The starting design was a nanobody (VHH) of 115 residues that lay against the target, UPF0235 protein E3J82_03340 from a Thorarchaeota archaeon, using its framework as well as its CDRs. All structures and binding outcomes described here were predicted computationally, not measured. Residues are numbered sequentially along each chain, not by an antibody scheme.

Target sequence: MCPTYMSKMVVEDTADGVLLRVVVKPKSRTRTFIAEIGVESVNLNLRAPAREGKANAELLKRVAKLLKLSTADVVLVSGSKSRDKTLLIRGVMADRVLGALQAVKNNK

Starting nanobody: EVQLVESGGGLVQAGESLRLSCAASGSTSSFSVAGWYRQPPGKQREGVAAIFLNDLTAYAESVKGRFAISKANAKNTVYLQMNSLRPEDTAVYYCKVLKQGNTYWGQGTQVTVSS

Structure prediction before any mutation:
């Protein structure tokens, strides 16, 4: 098992990019994308249903847009069928990912 | 290279308080995020508290209202005030920091709470 998988930190740098741990809520009626930045993960609200592929596609697009990256730079590496997911984000550092999450949570 | 040293652990009775410190050396810049994690006997490491940019904080539900995380940027030190300790808080406590894109762990400090 990868040590970074067991770290339980919201964001973490690795040799391949930044790991971002998220917990998603599908079919959310709220407009707020980032519900909470927690100790071990970020809670995200998605509009798409939990049906295979739809919520995951929305997740990758919205994270990429938030970071001003291509969707190809945001990869779902675990949790495709789970609300608990880990993303790998290429081309940025963890500080930028965390800063962007905090800015969006504050509606900036 | 950043080195983190935790201190302040020990043996206490249920209901008592402890204050953990995590001092960083070898660095002049501020932490992006710092947190405390714990590993109870025979269990996996779990998140306890974190402090983020703009001093926003987060806590595990089991410690909300009892624990308070803080930092002193001028001293490169992160603190965890632990009040109303319970036997289930017994664990090795680790600090973890994210700094300039790197993650650093401390060596851990033992906290033991007897009934």
């Amino acid at each position: 098992m990868c040590p970074t998988y067991m770290s339980k930190m919201v964001v973490e740098d690795t040799a391949d990019g930044v790991l971002l741990r998220v917990v998603v809520k599908p079919k959310s009626r709220t407009r707020t994308f980032i519900a909470e930045i927690g100790v071990e993960s970020v809670n995200l609200n998605l509009r798409a249903p939990a049906r295979e592929g739809k919520a995951n596609a929305e997740l990758l697009k919205r994270v990429a847009k938030l970071l001003k990256l291509s969707t190809a730079d945001v990869v779902l590496v675990s949790g495709s069928k789970s609300r608990d997911k880990t993303l790998l984000i290429r081309g940025v550092m963890a500080d930028r990912v965390l800063g962007a999450l905090q800015a969006v949570k504050n509606n900036k | 290279e950043v080195q983190l040293v935790e201190s302040g652990g020990g043996l206490v009775q249920a209901g008592e308080s402890l204050r953990l410190s995590c001092a960083a050396s070898g660095s002049t810049s501020s932490f992006s995020v710092a947190g405390w994690y714990r590993q109870p006997p025979g269990k996996q490491r779990e998140g306890v508290a974190a402090i983020f940019l703009n001093d926003l904080t987060a806590y595990a539900e089991s410690v909300k209202g009892r624990f308070a995380i803080s930092k002193a940027n001028a001293k490169n030190t992160v603190y965890l005030q632990m009040n109303s300790l319970r036997p289930e808080d017994t664990a090795v406590y680790y600090c973890k920091v994210l700094k300039q894109g790197n993650t650093y762990w401390g060596q851990g400090t033992q906290v033991t709470v007897s009934s």

In CDR1, Ser32 hydrogen-bonded to Asp95 on a target helix, and Val33 packed on target Met9 and Leu98. In CDR2, Phe52 lay against target Ile37 and Leu98, while Ala50 and Ala58 met the target loop around Val39. CDR3 Lys96 packed on target Met9 and formed a salt bridge with Glu12. From the framework, Tyr37, Gly47 and Trp105 reached target Val39, Glu40 and Ser7, respectively. Each step was made on the best design so far, the current lead, and compared with it.

The first step, Q100G in CDR3, left computed binding about the same and was not kept. Gln100 had only grazed target Met93 and Asp95, and glycine made no steady contact, suggesting that this side chain contributed little.

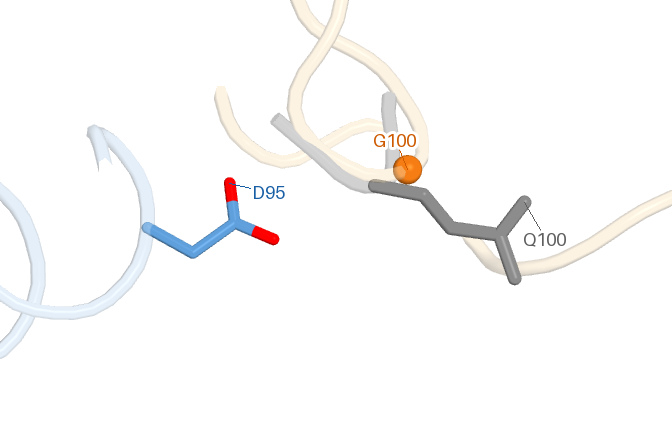
Q100G near target Asp95, with the old side chain in gray, the new one in orange and target residues in blue. The close-ups each come from a single predicted structure, whose polar contacts are dashed; the description keeps to bonds found in a majority of the models.

With L56Y in CDR2, the modelled interaction got stronger, and the variant became the current lead. Leu56 had scarcely reached target Gln102, whereas tyrosine packed on Ile37 and hydrogen-bonded to its backbone. A ring with a polar tip probably suited this strand, which offered both a nonpolar side chain and exposed backbone. Framework Tyr37 also gained a hydrogen bond to the backbone of target Lys8, and Tyr94 a contact with target Pro3.

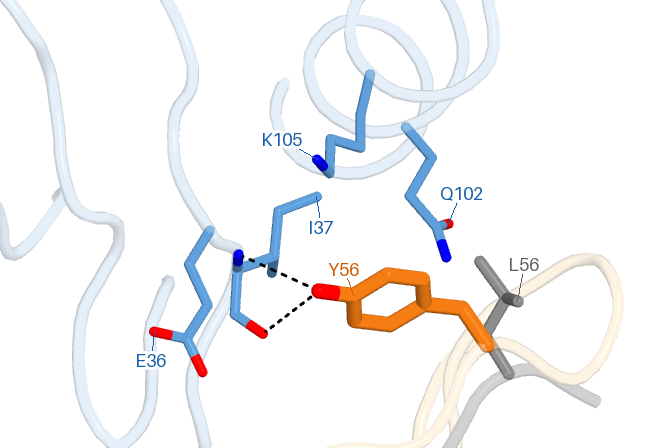
L56Y with target Glu36, Ile37, Gln102 and Lys105.

L53I, also in CDR2, made no appreciable difference to computed binding and was set aside. Both isomers only brushed target Gln102. Elsewhere, binder Lys64 gained a salt bridge with target Glu36, and the Pro3 contact was lost.

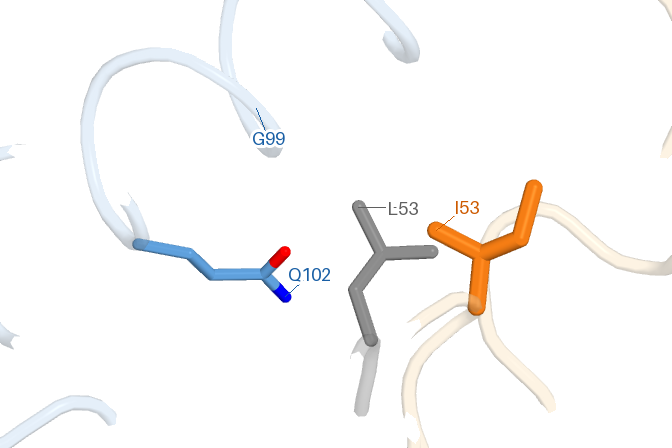
L53I beside target Gly99 and Gln102.

After Y59I in CDR2, the modelled interaction was essentially unchanged, so the current lead stood. Neither residue did more than skim target Val39.

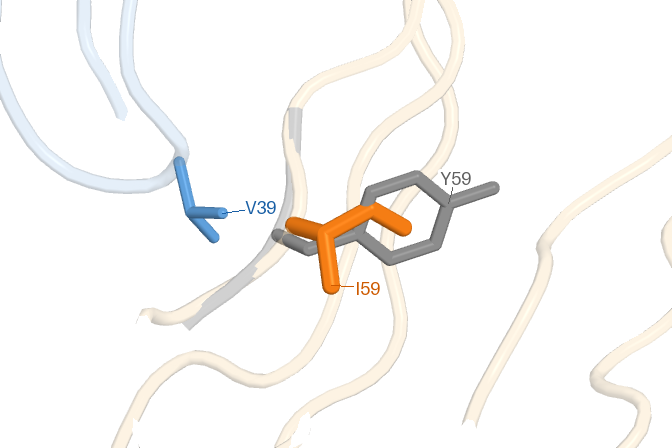
Y59I near target Val39.

Y56H held computed binding level and was not adopted. Histidine preserved the hydrogen bond to the backbone of target Ile37, though the packing on that residue and the Pro3 contact lapsed. A smaller ring able to hydrogen-bond appeared sufficient.

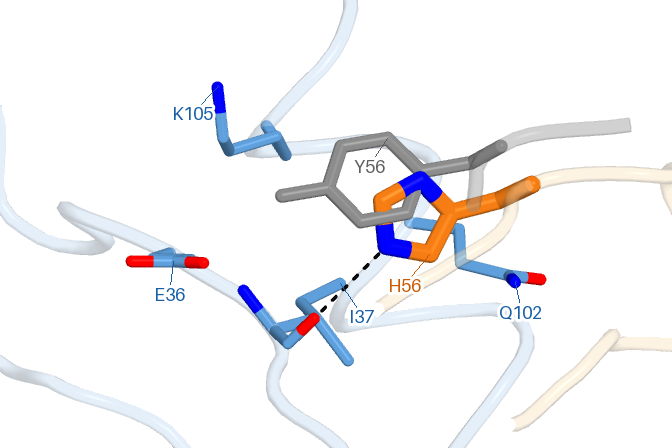
Y56H with target Glu36, Ile37, Gln102 and Lys105.

The CDR2 replacement A50I left the modelled interaction much as it was, and alanine stayed. Isoleucine packed on target Val39 just as alanine had, and the Pro3 contact again dropped out. The site seemed to accept extra nonpolar bulk without rewarding it.

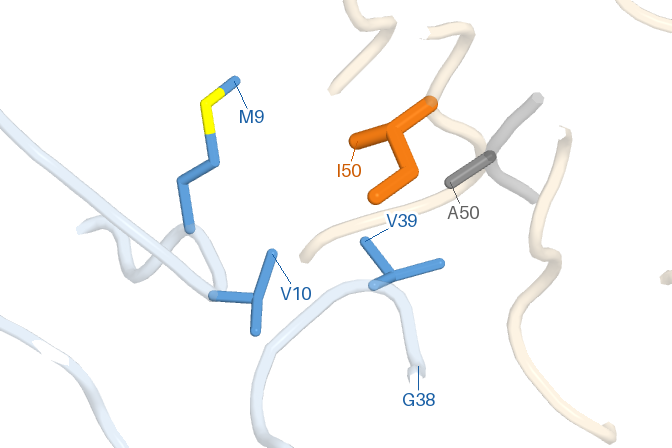
A50I among target Met9, Val10, Gly38 and Val39.

When S32Y and F52Q were made together, computed binding went down and the pair was discarded. Ser32 had bonded to target Asp95, and Phe52 had packed on Ile37, Leu98 and Gln102, but the variant could not be placed reliably. Crowding at position 32 or a polar amide on a nonpolar patch could have been responsible; this step did not separate them.

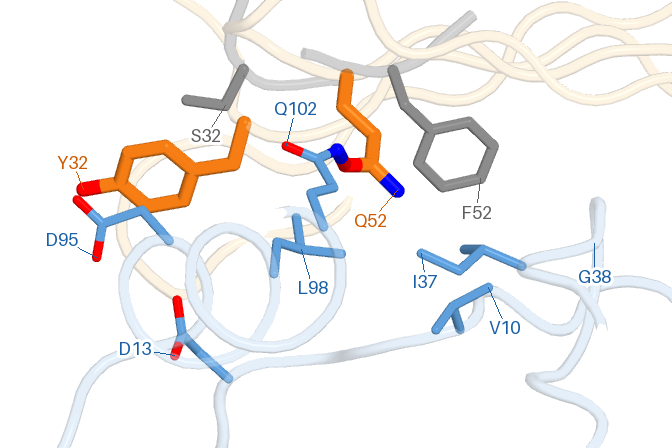
F52Q and S32Y with target Val10, Asp13, Ile37, Gly38, Asp95, Leu98 and Gln102.

F52D made the modelled interaction much weaker and was dropped. No dependable binding arrangement emerged. A short, charged side chain would probably have been costly to bury against target Ile37 and Leu98, and could not have covered them as the ring had.

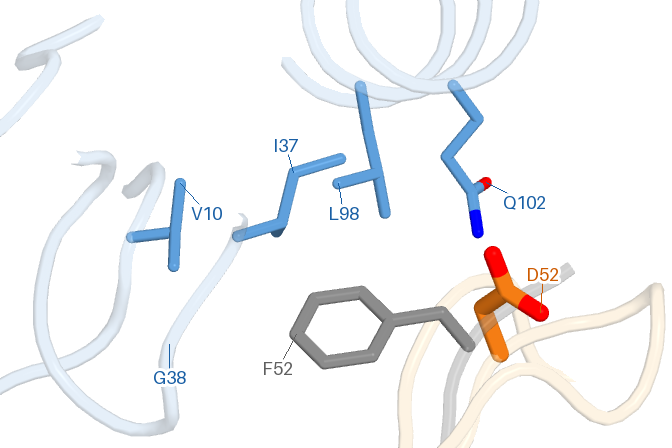
F52D, laid onto the earlier design's pose, with target Val10, Ile37, Gly38, Leu98 and Gln102.

Under L53M, computed binding held steady, and the current lead was retained. Methionine, like leucine, remained at the fringe of target Gln102. The Pro3 contact vanished once more without evident cost, suggesting that it mattered little.

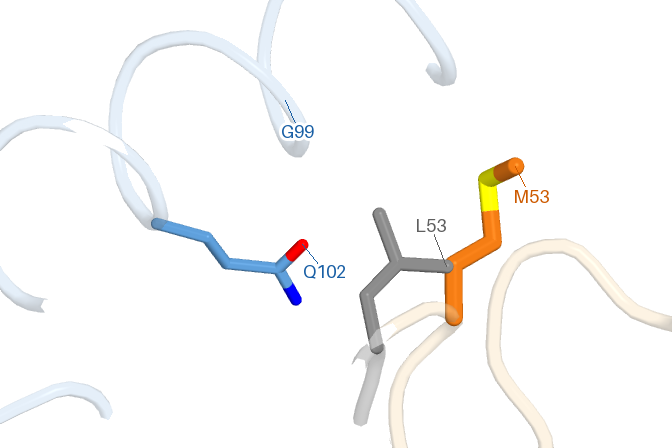
L53M beside target Gly99 and Gln102.

The CDR3 replacement L98D sent computed binding sharply down and was rejected. The binder's Leu98 had packed on target Ala94, whereas the variant's position on the target was uncertain. Aspartate removed a nonpolar contact and may also have been repelled by nearby target Glu12, Asp13 and Asp95.

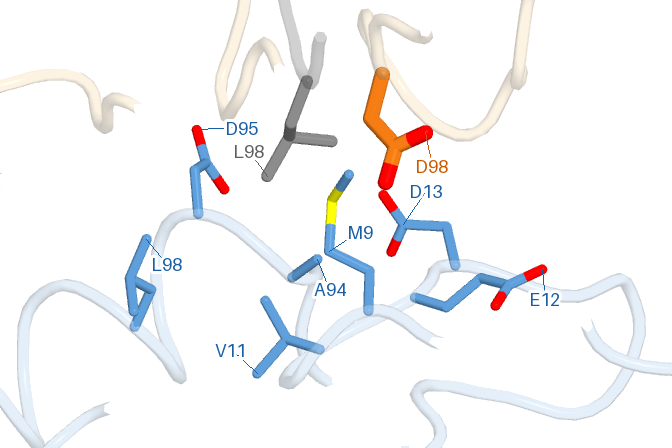
Binder L98D with target Met9, Val11, Glu12, Asp13, Ala94, Asp95 and Leu98.

With Y56R, the modelled interaction got weaker, and tyrosine was kept. The complex was too uncertain to show whether anything replaced the packing and hydrogen bond at target Ile37. Since histidine had been tolerated, arginine's flexibility or its positive charge near target Lys105 was a plausible cause.

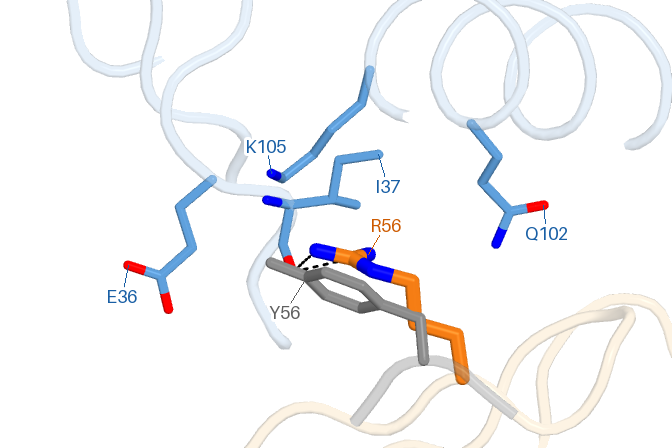
Y56R with target Glu36, Ile37, Gln102 and Lys105.

A58G in CDR2 lowered computed binding greatly and was not carried forward. Ala58 had rested on target Gly38, and the glycine variant found no well-defined placement. Losing the methyl group may have removed a close fit against the target loop, loosened the binder's backbone, or both.

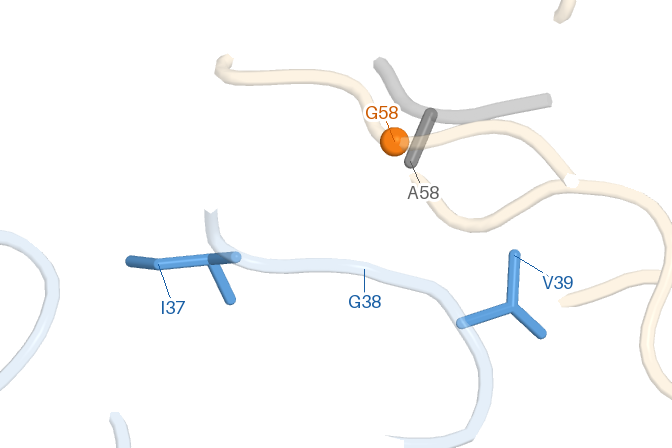
A58G against target Ile37, Gly38 and Val39.

Following F52M, the modelled interaction got much stronger, and this design became the current lead. Where phenylalanine had packed on target Ile37, Leu98 and Gln102, methionine packed on Val10 and Ile37. Its neighbors engaged the helix, with binder Leu53 now on Asp95 and Leu98, and Tyr56 on Gln102. A flexible nonpolar chain may have let CDR2 settle better than a rigid ring did. The gain came despite the loss of Val33's contact with target Leu98 and of the hydrogen bonds from Gly47 to Glu40 and Tyr56 to Ile37.

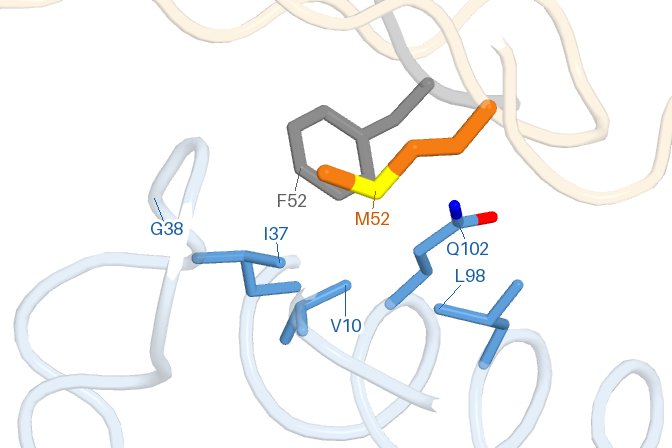
F52M with target Val10, Ile37, Gly38, Leu98 and Gln102.

L53I and the CDR3 replacement K96R were then combined; computed binding went up, and both entered the current lead. Like leucine before it, Ile53 packed on target Asp95 and Leu98 and made a backbone hydrogen bond to Gln102. Arg96 likewise kept lysine's packing on target Met9 and its hydrogen bond to the Ser7 backbone. Gly47 regained its bond to target Glu40, while Met52 lost touch with Val10. These contacts did not clearly explain the gain. Neither replacement could be credited alone, because L53I had been neutral only before position 53 engaged the helix.

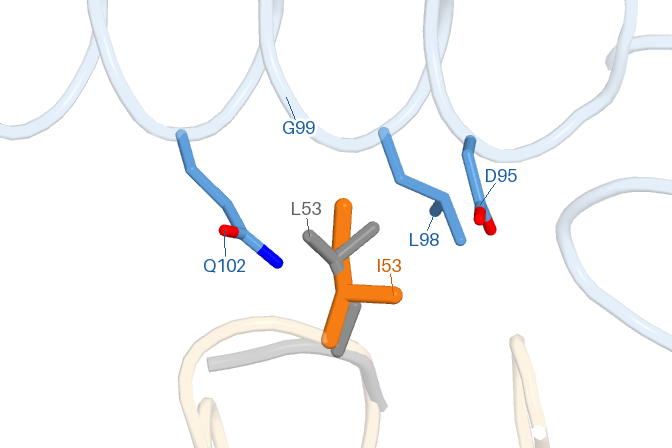
L53I with target Asp95, Leu98, Gly99 and Gln102.

S32G left the modelled interaction far weaker and was abandoned. Glycine could not reproduce serine's hydrogen bond to target Asp95 and only grazed the helix, while the binder's Leu98 lost its packing on target Met9. The small hydroxyl group probably helped anchor CDR1.

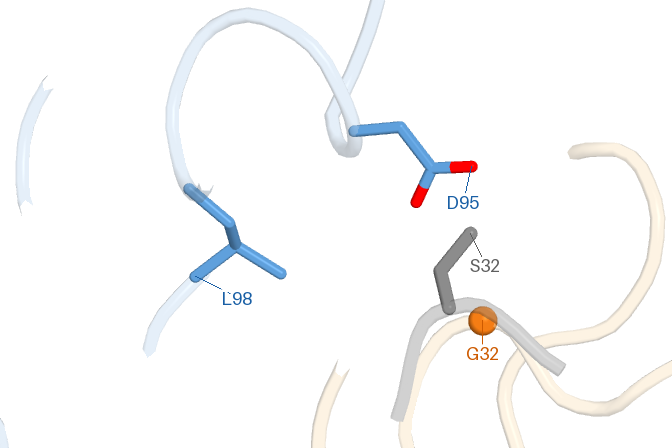
S32G near target Asp95 and Leu98.

For Y59G, computed binding was about the same, and the current lead remained. Tyrosine and glycine were both marginal to target Glu36 and Val39, consistent with a side chain outside the working interface.

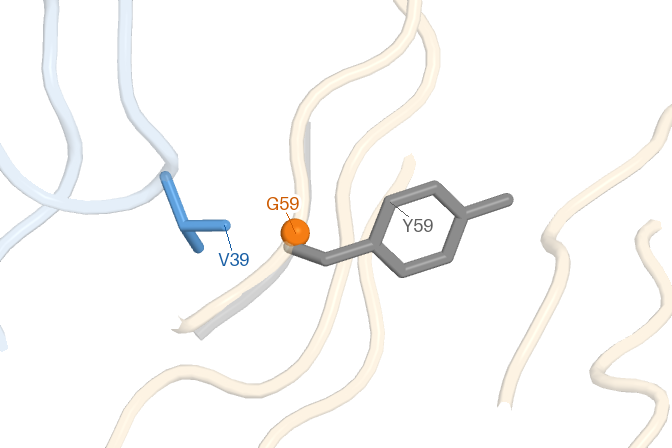
Y59G near target Val39.

With N54D in CDR2, computed binding went down steeply, and asparagine was retained. Asn54 had hydrogen-bonded to target Gln102, whereas aspartate only brushed Asn106. Binder Ile53 lost its packing on Asp95, and Tyr37 its contacts with Ser7 and Lys8. Contacts gained by binder Val33, Met52 and Tyr56 did not compensate. Exchanging a neutral hydrogen-bond donor for a charged acceptor of similar shape probably unsettled the fit.

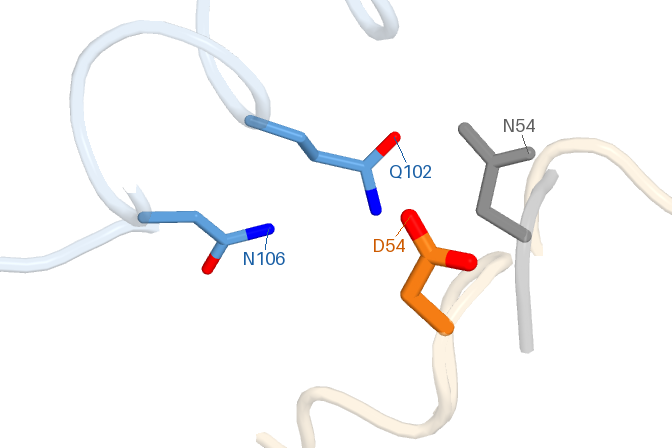
N54D with target Gln102 and Asn106.

The best design overall carried F52M, L53I, L56Y and K96R. Its modelled interaction was much stronger than that of the starting design, and its interface was predicted with confidence.

Final nanobody: EVQLVESGGGLVQAGESLRLSCAASGSTSSFSVAGWYRQPPGKQREGVAAIMINDYTAYAESVKGRFAISKANAKNTVYLQMNSLRPEDTAVYYCRVLKQGNTYWGQGTQVTVSS

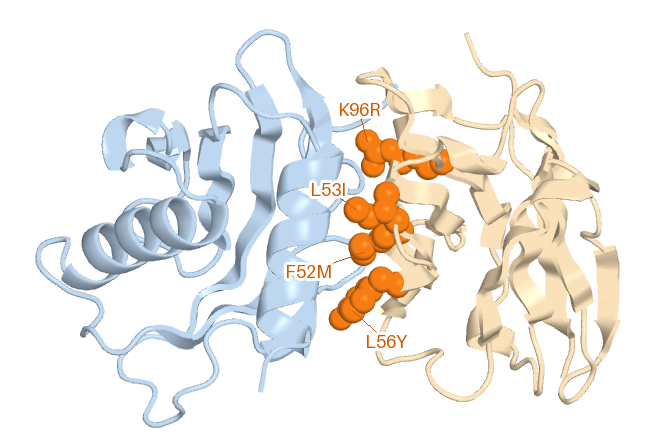
The final complex, with the target in pale blue, the binder in pale orange and side chains that differ from the start as orange spheres.

Against this target, the predictions favored nonpolar coverage of Ile37, Leu98 and Met9, bordered by hydrogen bonds to the helix. On the binder, that meant methionine at 52, leucine at 98 and an aliphatic residue at 53, together with serine at 32 for target Asp95 and asparagine at 54 for target Gln102. They also favored a ring with a polar group at 56 and alanine over glycine at 58. Arg96, favored only in combination with Ile53, joined framework Tyr37, Arg45 and Trp105 along the target loop from Ser7 to Met9. Binder positions 50, 59 and 100 tolerated the replacements tried. The predictions argued against aspartate at 52, 54 or 98, arginine at 56, and glycine at 32 or 58.